# A nanobody against a basic surface of Tubby C 2

The surface that this nanobody covered on Tubby C 2, a protein from Staphylococcaceae, was built from strands and their neighbouring loops. It was rich in lysine and arginine, with an exposed phenylalanine and methionine on one loop. The target sequence may represent a single domain of the protein. Every structure and every judgement about binding here came from computational prediction, not from measurement.

Target sequence: MRHYYWELDKRHNKRNVYITDEADNRIGEVKLSNEAGFDEKNSYTFTFKDNDTYFLGLKKRRFKDMNVARYRMIFRGEKFKLRERKIHNIMNFRVDGIINETLYVFKENATGVVEMIKNNTIIGRITDDEIVLNDNAERYEISVLIMMYFMFKLYKREDIPLKKYL

Starting nanobody: EVQLVESGGGLVQPGGSLRLSCAASGFTFSDYSMAWFRQAPGKEREFVAESVRGEEPTYGASVVGRFTMSRDDSKNTVYLQMNSLRAEDTAVYYCAALDWDDDDPDKDYWGQGTLVTVSS

Here is the predicted structure of the unmutated complex.
Amino acid sequence: MRHYYWELDKRHNKRNVYITDEADNRIGEVKLSNEAGFDEKNSYTFTFKDNDTYFLGLKKRRFKDMNVARYRMIFRGEKFKLRERKIHNIMNFRVDGIINETLYVFKENATGVVEMIKNNTIIGRITDDEIVLNDNAERYEISVLIMMYFMFKLYKREDIPLKKYL
Amino acid sequence: EVQLVESGGGLVQPGGSLRLSCAASGFTFSDYSMAWFRQAPGKEREFVAESVRGEEPTYGASVVGRFTMSRDDSKNTVYLQMNSLRAEDTAVYYCAALDWDDDDPDKDYWGQGTLVTVSS
């Protein structure tokens, strides 16, 4: 398992949210993104140090009070659909989607931690303190887990201290 | 040809109940999000309920706890059971089949609507 951490850089004119590895190297940066058809306050990019960029956005609601969230993951010119699922307990966060022909599930576990599940196997988890993934996680897997955490906090209607820096 | 046909609308007293039906044909019913919407005179169309195969229905805040949506995939039909009706529930009720993508409104299908009037 690889561990990643949130880093806030307050030395610049604007606030920045970085992700660091166990050796304290920055691997990338989270930013708000303003794309047509998406909620501008709840859509993000994650950009690796080599400018490889991944987008996760919350689709604008077509109708007031439709409460099933829909998301799009976009990278390398391809768009992938994810959406909130209401299978058993509607109070629990759950988002399913197919990215690169693989099924991913993001769900809140019994302790309130968001788990990333690939084809029925837990491959990662994320909290306010750390991000944990399998050693062989793909860049898009790292990216979508990081950005999905903001969607989880939106679902819980909680202020994320990190979001103040975006 | 895709068709959505609502039925079961009518006049009902406050506190009463009514059951709406929507018969669907011309598409693969299980591939769509089926939904109920309503529109009162002079108001925007309002979300009422949504059902996706294998999931619990979801409801608009104004109807949760009073309305129950169900589906019968073998009959390509969805239902809306409306209980504890109020004057503000008076509207034309529409059945809709929403594409999973929801990026293209031209792929959605809408019924013609059925009128529900809640009045003494």
């Amino acid at each position: 398992m690889r561990h990643y951490y949130w880093e806030l850089d307050k030395r610049h004119n604007k606030r920045n949210v970085y992700i660091t590895d166990e050796a304290d190297n920055r691997i990338g940066e989270v930013k708000l993104s303003n794309e047509a058809g998406f909620d501008e306050k709840n859509s993000y990019t994650f950009t690796f140090k080599d400018n490889d960029t991944y987008f996760l956005g919350l689709k604008k609601r077509r109708f007031k009070d439709m409460n099933v969230a829909r998301y799009r993951m976009i990278f390398r010119g391809e768009k992938f659909k994810l959406r909130e699922r209401k299978i058993h307990n509607i109070m629990n966060f759950r988002v399913d989607g197919i990215i690169n022909e693989t099924l991913y599930v993001f769900k809140e576990n019994a302790t309130g931690v968001v788990e990333m599940i690939k084809n029925n196997t837990i491959i990662g988890r994320i909290t306010d303190d750390e991000i944990v993934l399998n050693d062989n996680a793909e860049r898009y897997e790292i990216s979508v887990l990081i950005m999905m955490y903001f969607m989880f906090k939106l679902y819980k209607r909680e202020d994320i201290p990190l979001k103040k820096y975006l | 040809e895709v068709q959505l046909v609502e039925s079961g609308g009518g006049l009902v007293q406050p506190g009463g109940s009514l059951r709406l039906s929507c018969a669907a044909s011309g598409f693969t019913f299980s591939d769509y999000s089926m939904a109920w919407f309503r529109q009162a005179p002079g108001k925007e169309r309002e979300f009422v309920a949504e059902s996706v195969r294998g999931e619990e229905p979801t409801y608009g805040a104004s109807v949760v706890g009073r309305f129950t949506m169900s589906r019968d995939d073998s009959k390509n039909t969805v239902y809306l059971q409306m209980n504890s009706l109020r004057a503000e529930d008076t509207a034309v009720y529409y059945c809709a089949a929403l594409d999973w993508d929801d990026d293209d409104p031209d792929k959605d299908y809408w019924g013609q609507g059925t009128l529900v009037t809640v009045s003494s």

Residues are numbered sequentially along each chain, without an antibody numbering scheme. In the starting model, the binder's CDR2 loop lay against target R83, R85 and K86, while its acidic CDR3 faced K59, R62, R70, R72 and K81. Binder framework residues F37, F47 and W110 covered the target's F63 and M66 between them. Each step mutated the running best, initially this starting design, and was compared with it.

Step 1. Changing T to R at position 58 in CDR2 and P to D at position 105 in CDR3 was predicted to impair binding severely. T58 had rested against target K86, and P105 had only grazed target R62. The variant could not be placed reliably, so its contacts were unknown. An arginine beside K86 might have been repelled, but the effect of removing the rigid proline could not be separated from this. Neither mutation was kept.

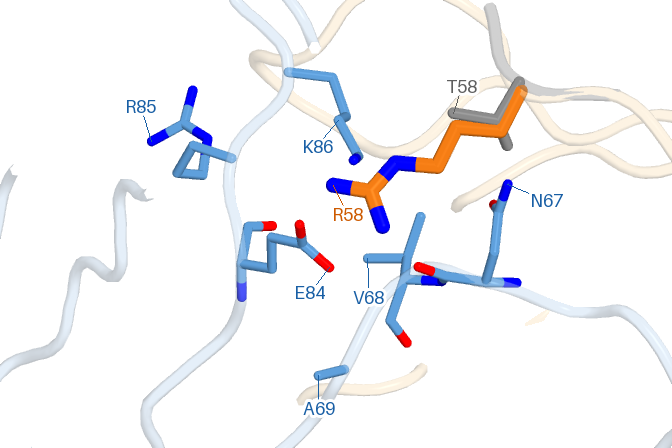
T to R at position 58 near target V68, R85 and K86, with the variant laid onto the earlier pose; in the close-ups, old side chains are gray, new ones orange and target residues blue. These views use one predicted model apiece and draw its polar contacts as dashes; a bond that most other predictions lack is treated as absent in the text.

Step 2. With T to W at position 58, W to K at position 100 and D to E at position 103, predicted affinity was lower, and the set was dropped. W58 still touched target K86 and added N67. In CDR3, K100 gave up the tryptophan's packing against target R83, making instead a backbone hydrogen bond to R70. E103 retained a salt bridge to target R72 but lost the one to K59. Added positive charge on a basic surface was one plausible cost.

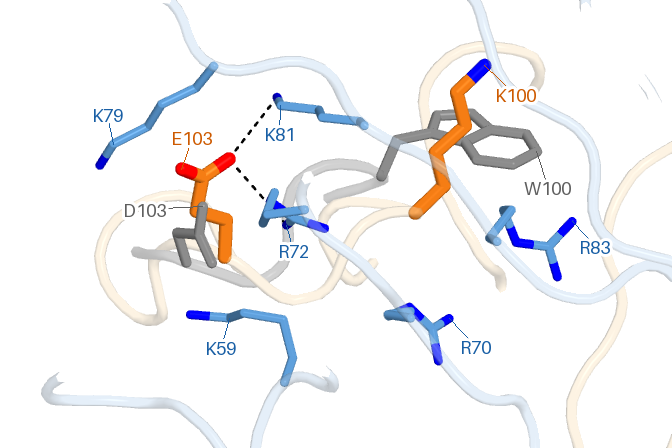
D to E at position 103 and W to K at position 100, with target K59, R70, R72 and R83.

Step 3. The CDR3 mutations D to Y at position 101 and P to E at position 105 left predicted affinity about the same. Y101 lay against target K81 but lacked the aspartate's salt bridge to it and backbone hydrogen bond to R72. E105, like the proline, hardly reached target R62. New bonds from binder E50 to target R83 and from the binder's A61 backbone to target D65 may have compensated. The running best stayed.

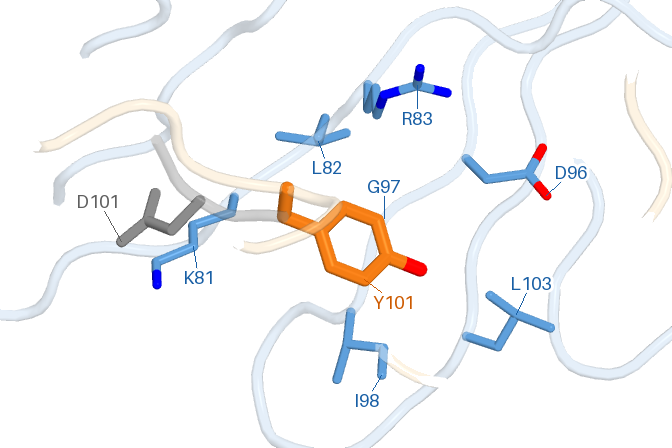
D to Y at position 101 near target K81, L82 and R83, with the old binder laid onto the new pose.

Step 4. After E to Q at position 55 in CDR2 and D to E at position 108 in CDR3, the nanobody was far less likely to bind, by the model. No dependable pose emerged, and both mutations were discarded. E55 had formed salt bridges with target R83 and R85, and D108 with R62. Glutamine cannot form such ion pairs, which made position 55 the natural suspect, although the longer acid at 108 may also have contributed.

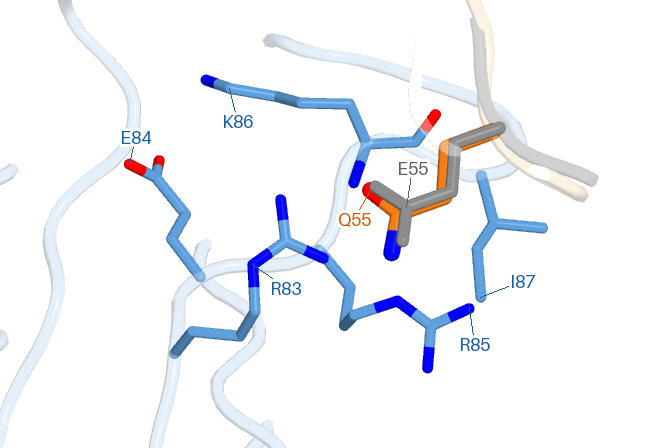
E to Q at position 55 near target R83, R85 and K86, with the variant laid onto the earlier pose.

Step 5. Together, S to D at position 30, E to D at position 55 and D to Y at position 108 were predicted to improve binding, and the variant became the running best. Position 30, in CDR1, made no lasting contact before or after. The shorter D55 preserved the salt bridges to target R83 and R85 and the hydrogen bond to the K86 backbone. Y108 traded a salt bridge with target R62 for a hydrogen bond and packed against F63, as binder P105 now also did. Covering that exposed ring could have helped, but no mutation was tested alone.

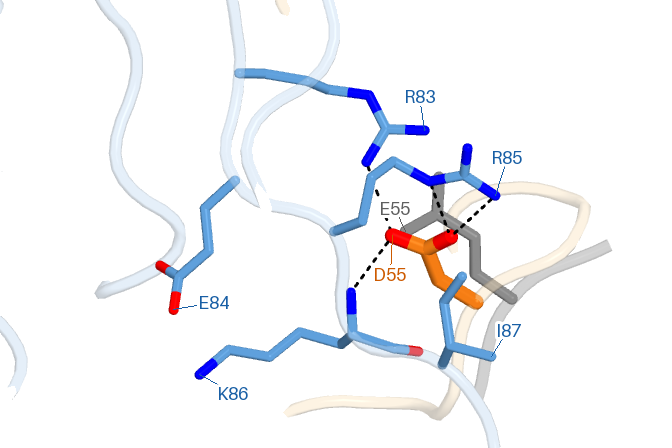
E to D at position 55, with target R83, R85 and K86.

Step 6. Mutating G to E at position 54 in CDR2 made no appreciable difference to predicted binding and was not retained. The glycine had scarcely touched target R85, whereas the glutamate formed a salt bridge with it. However, binder R53 came close to the like-charged target R83, and binder P105 left F63. These shifts may have cancelled the gain, especially since binder D55 already paired with R85.

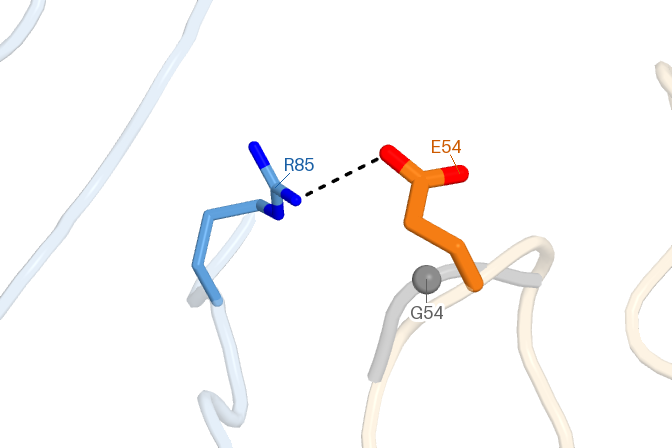
G to E at position 54, with target R85.

Step 7. Predicted affinity was lower with E to H at position 56 in CDR2, so the glutamate stayed. Histidine maintained the backbone-to-backbone hydrogen bond with target K86 and the packing against H88. It lost the hydrogen bond that E56 had made to H88 in the running best, and binder P105 again left target F63. The result suggested that the acidic side chain mattered in addition to the backbone pairing.

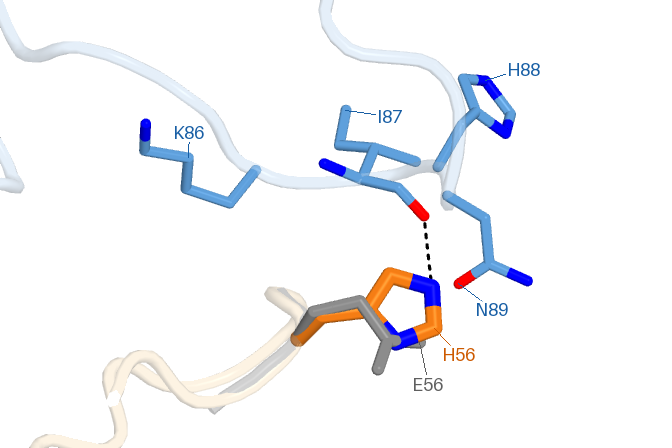
E to H at position 56, with target K86, I87 and H88.

Step 8. The pair V to F at position 52 in CDR2 and D to N at position 99 in CDR3 was predicted to boost binding and was carried forward. Valine had just brushed target R83, while phenylalanine packed against both R83 and R85, a fitting arrangement because aromatic rings associate well with arginine. Position 99 gave up only a marginal contact with target R62. Binder F37 gained target M66, and E50 replaced D55 in pairing with R83, though binder R53 approached the like-charged R85. The new ring was the likelier source of the gain, but was not isolated.

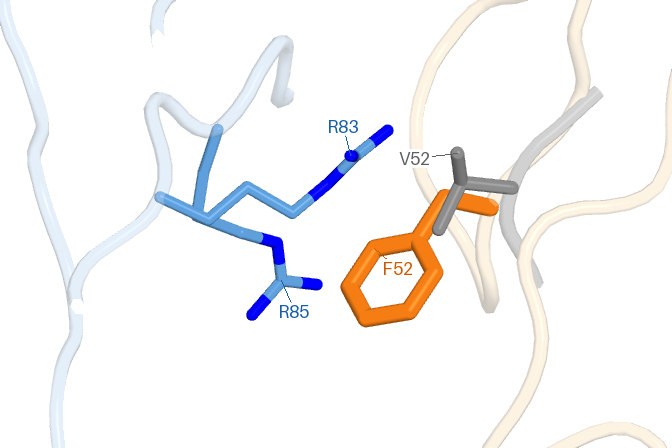
V to F at position 52, with target R83 and R85.

Step 9. With D to E at position 102 in CDR3, the nanobody was more likely to bind, by the model, and this became the running best. The aspartate had by then been only in glancing contact with target R70 and R72. E102 made a hydrogen bond to target R62 through its backbone. Binder W100 also gained a backbone hydrogen bond to R62 and packing against R70, and binder D55 recovered its salt bridge to R83. The benefit appeared to come from a better-seated loop, since the glutamate formed no salt bridge itself.

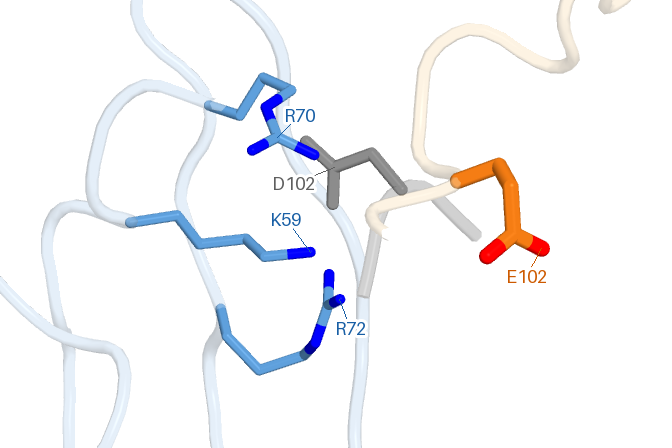
D to E at position 102, with target K59, R70 and R72.

Step 10. Introducing D to F at position 55 and W to I at position 100 was predicted to diminish binding sharply. The model found no convincing placement, and the variant was set aside. D55 had engaged target R83, R85 and K86, while W100 had spread across target R70, K81, L82 and R83. Phenylalanine removed the charge and isoleucine the broad ring, so either could have been responsible.

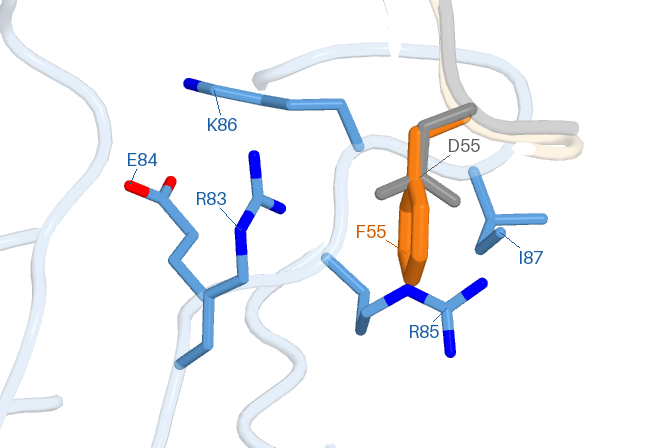
D to F at position 55 near target R83, R85 and K86, with the variant laid onto the earlier pose.

Step 11. The single mutation D to N at position 103 made predicted affinity much lower and was rejected. In the running best, D103 formed salt bridges with target K59 and R70, and the asparagine managed only a hydrogen bond to R70. CDR2 loosened too, with F52 leaving target R85 and D55 losing its bond to the K86 backbone. New salt bridges from binder D31 to target K81 and from binder E50 to target R62 did not compensate. Because the two side chains are nearly the same size, the result pointed to the charge.

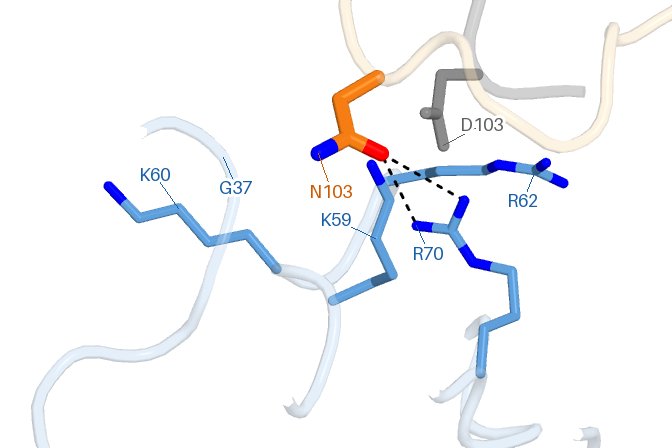
D to N at position 103, with target K59, R62 and R70.

Step 12. D to E at position 103, this time alone, was predicted to impair binding, and the aspartate remained. Glutamate kept the salt bridge to target K59 but switched from R70 to R72. Binder W100 lost its contacts with target R62 and R70, and binder D55 its salt bridge to R83. Retaining the charge was less costly than removing it, but the extra methylene seemed to unsettle the loop.

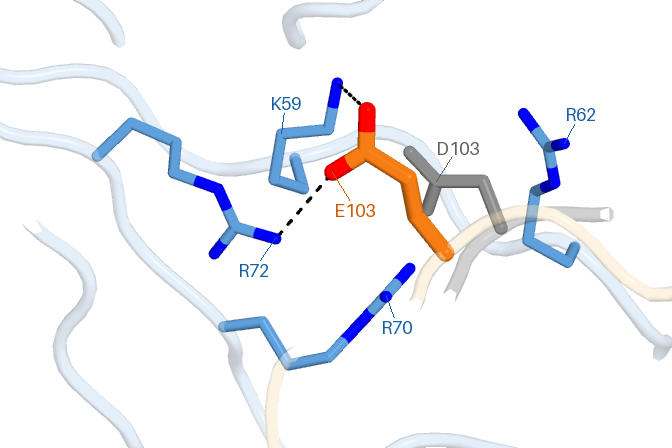
D to E at position 103, with target K59, R70 and R72.

Step 13. A variant with R to H at position 53, L to W at position 98 and D to T at position 103 was much less likely to bind, by the model, and was not pursued. H53 ended the arginine's close approach to target R85, and W98 packed against target M66, which leucine had only skimmed. T103 touched target K59 but formed no salt bridges. The pose shifted, and binder W100 and D101 lost polar contacts. The missing charge at 103 fitted step 11, though the other mutations may have shared the cost.

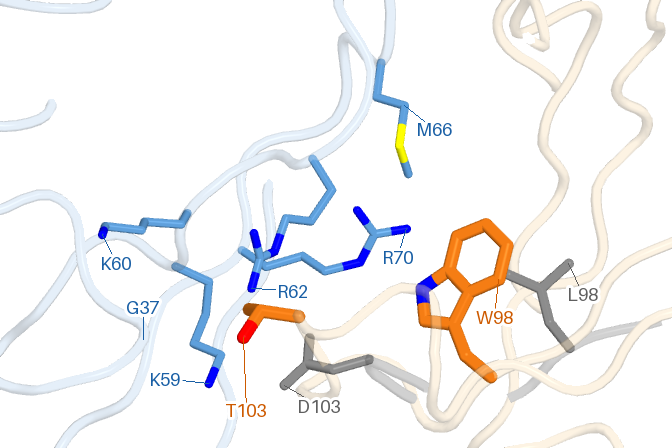
D to T at position 103 and L to W at position 98, with target K59, R62, M66 and R70.

Step 14. Predicted affinity was far lower after E to R at position 56 and P to F at position 105, and neither was adopted. R56 kept the backbone pairing with target K86 and reached I90 and M91, but it left H88 and placed a positive charge beside K86. F105 lay against target F63, as proline had. Binder D55 lost its salt bridge to target R83, and binder W100 left R70. Charge repulsion was a reasonable explanation, although replacing the proline might also have disturbed CDR3.

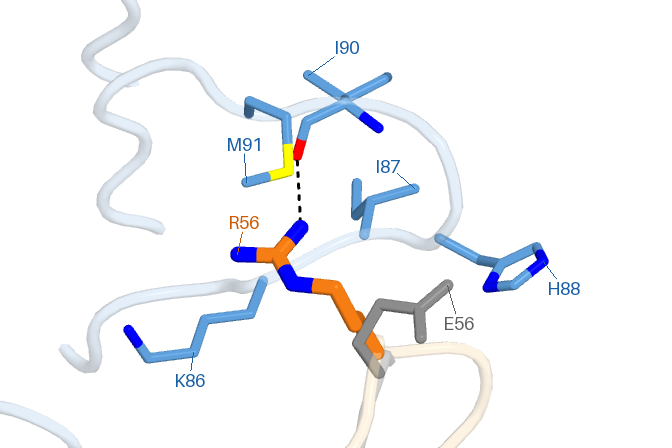
E to R at position 56, with target K86, H88, I90 and M91.

Step 15. W to Y at position 100 was predicted to diminish binding, so tryptophan was retained. Tyrosine still packed against target K81, L82 and R83 and added a hydrogen bond to the L82 backbone. It lost the packing on R70 and the backbone bond to R62, while neighbouring binder D101 let go of target K59. The smaller ring apparently could not span the site as the indole had.

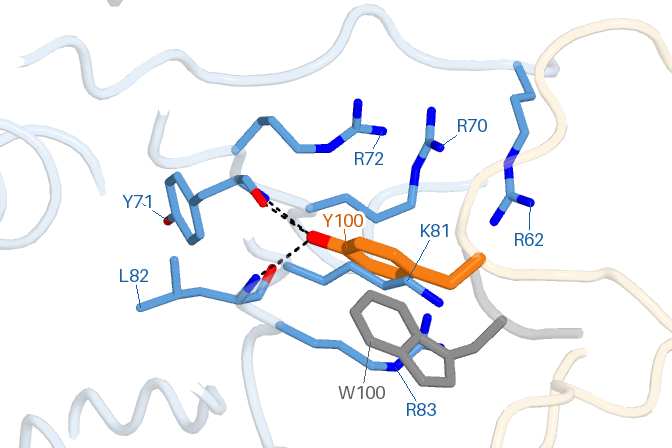
W to Y at position 100, with target R62, R70, K81, L82 and R83.

Step 16. The CDR2 mutations E to P at position 56, P to A at position 57 and T to I at position 58 were predicted to impair binding greatly and were discarded. P56 touched target K86 but lost the backbone pairing with it, probably because proline has no amide hydrogen to donate. Position 57 stayed out of steady contact, and I58 added target M66 to the threonine's contacts with V68 and K86. Binder F52 and D55 also lost packing, suggesting a wider disturbance of the loop.

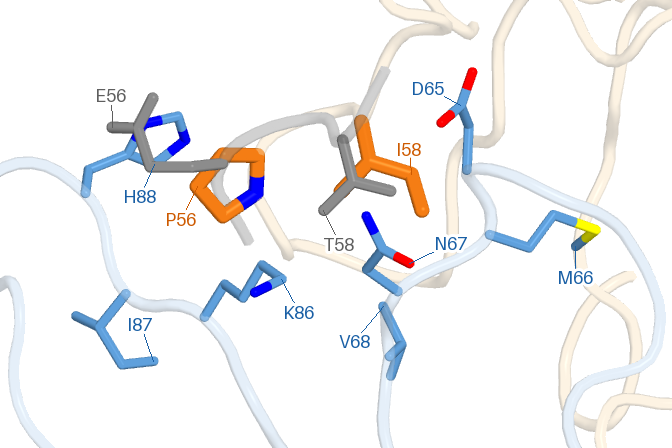
T to I at position 58 and E to P at position 56, with target M66, V68, K86 and H88.

Step 17. With Y to R at position 59 in CDR2, predicted binding was essentially unchanged, and the running best stood. Both side chains made only fleeting contact with target D65. The arginine formed no salt bridge to that aspartate, presumably because it lay too far away.

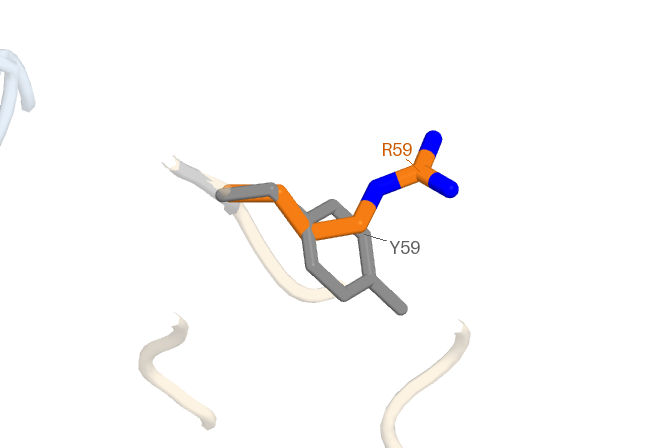
Y to R at position 59, with no target residue close enough to be drawn.

The best design overall came from step 9. It carried S to D at position 30, V to F at 52, E to D at 55, D to N at 99, D to E at 102 and D to Y at 108. Its predicted affinity was much higher than that of the starting nanobody, and its interface was modelled with confidence.

Final nanobody: EVQLVESGGGLVQPGGSLRLSCAASGFTFDDYSMAWFRQAPGKEREFVAESFRGDEPTYGASVVGRFTMSRDDSKNTVYLQMNSLRAEDTAVYYCAALNWDEDDPDKYYWGQGTLVTVSS

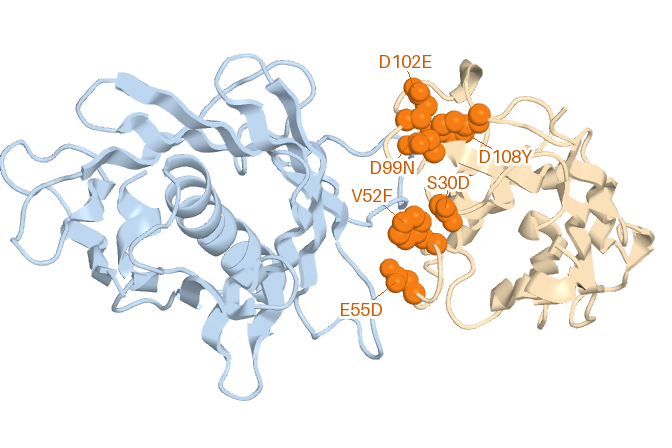
The whole final complex, with the target pale blue, the binder pale orange and side chains that differ from the start as orange spheres.

The predictions favored precisely placed acids, supported by aromatic rings lying against the target's basic side chains. In CDR3, they favored aspartate at 103 for target K59 and R70, tryptophan at 100 across R70 and K81 to R83, and glutamate at 102. In CDR2, the favored combination was phenylalanine at 52 and an acid at 55 for target R83 and R85, followed by glutamate at 56, whose backbone paired with K86. Binder F37, F47 and P105 covered the target's F63 and M66 patch.

The predictions disfavored removing the charge at 103, lengthening that side chain, or shrinking the ring at 100. Variants that neutralized 55, put proline at 56, or placed positive residues at 56, 58 or 100 also fared badly, although each carried other mutations. An extra salt bridge at 54 and an arginine at the peripheral position 59 brought no predicted benefit.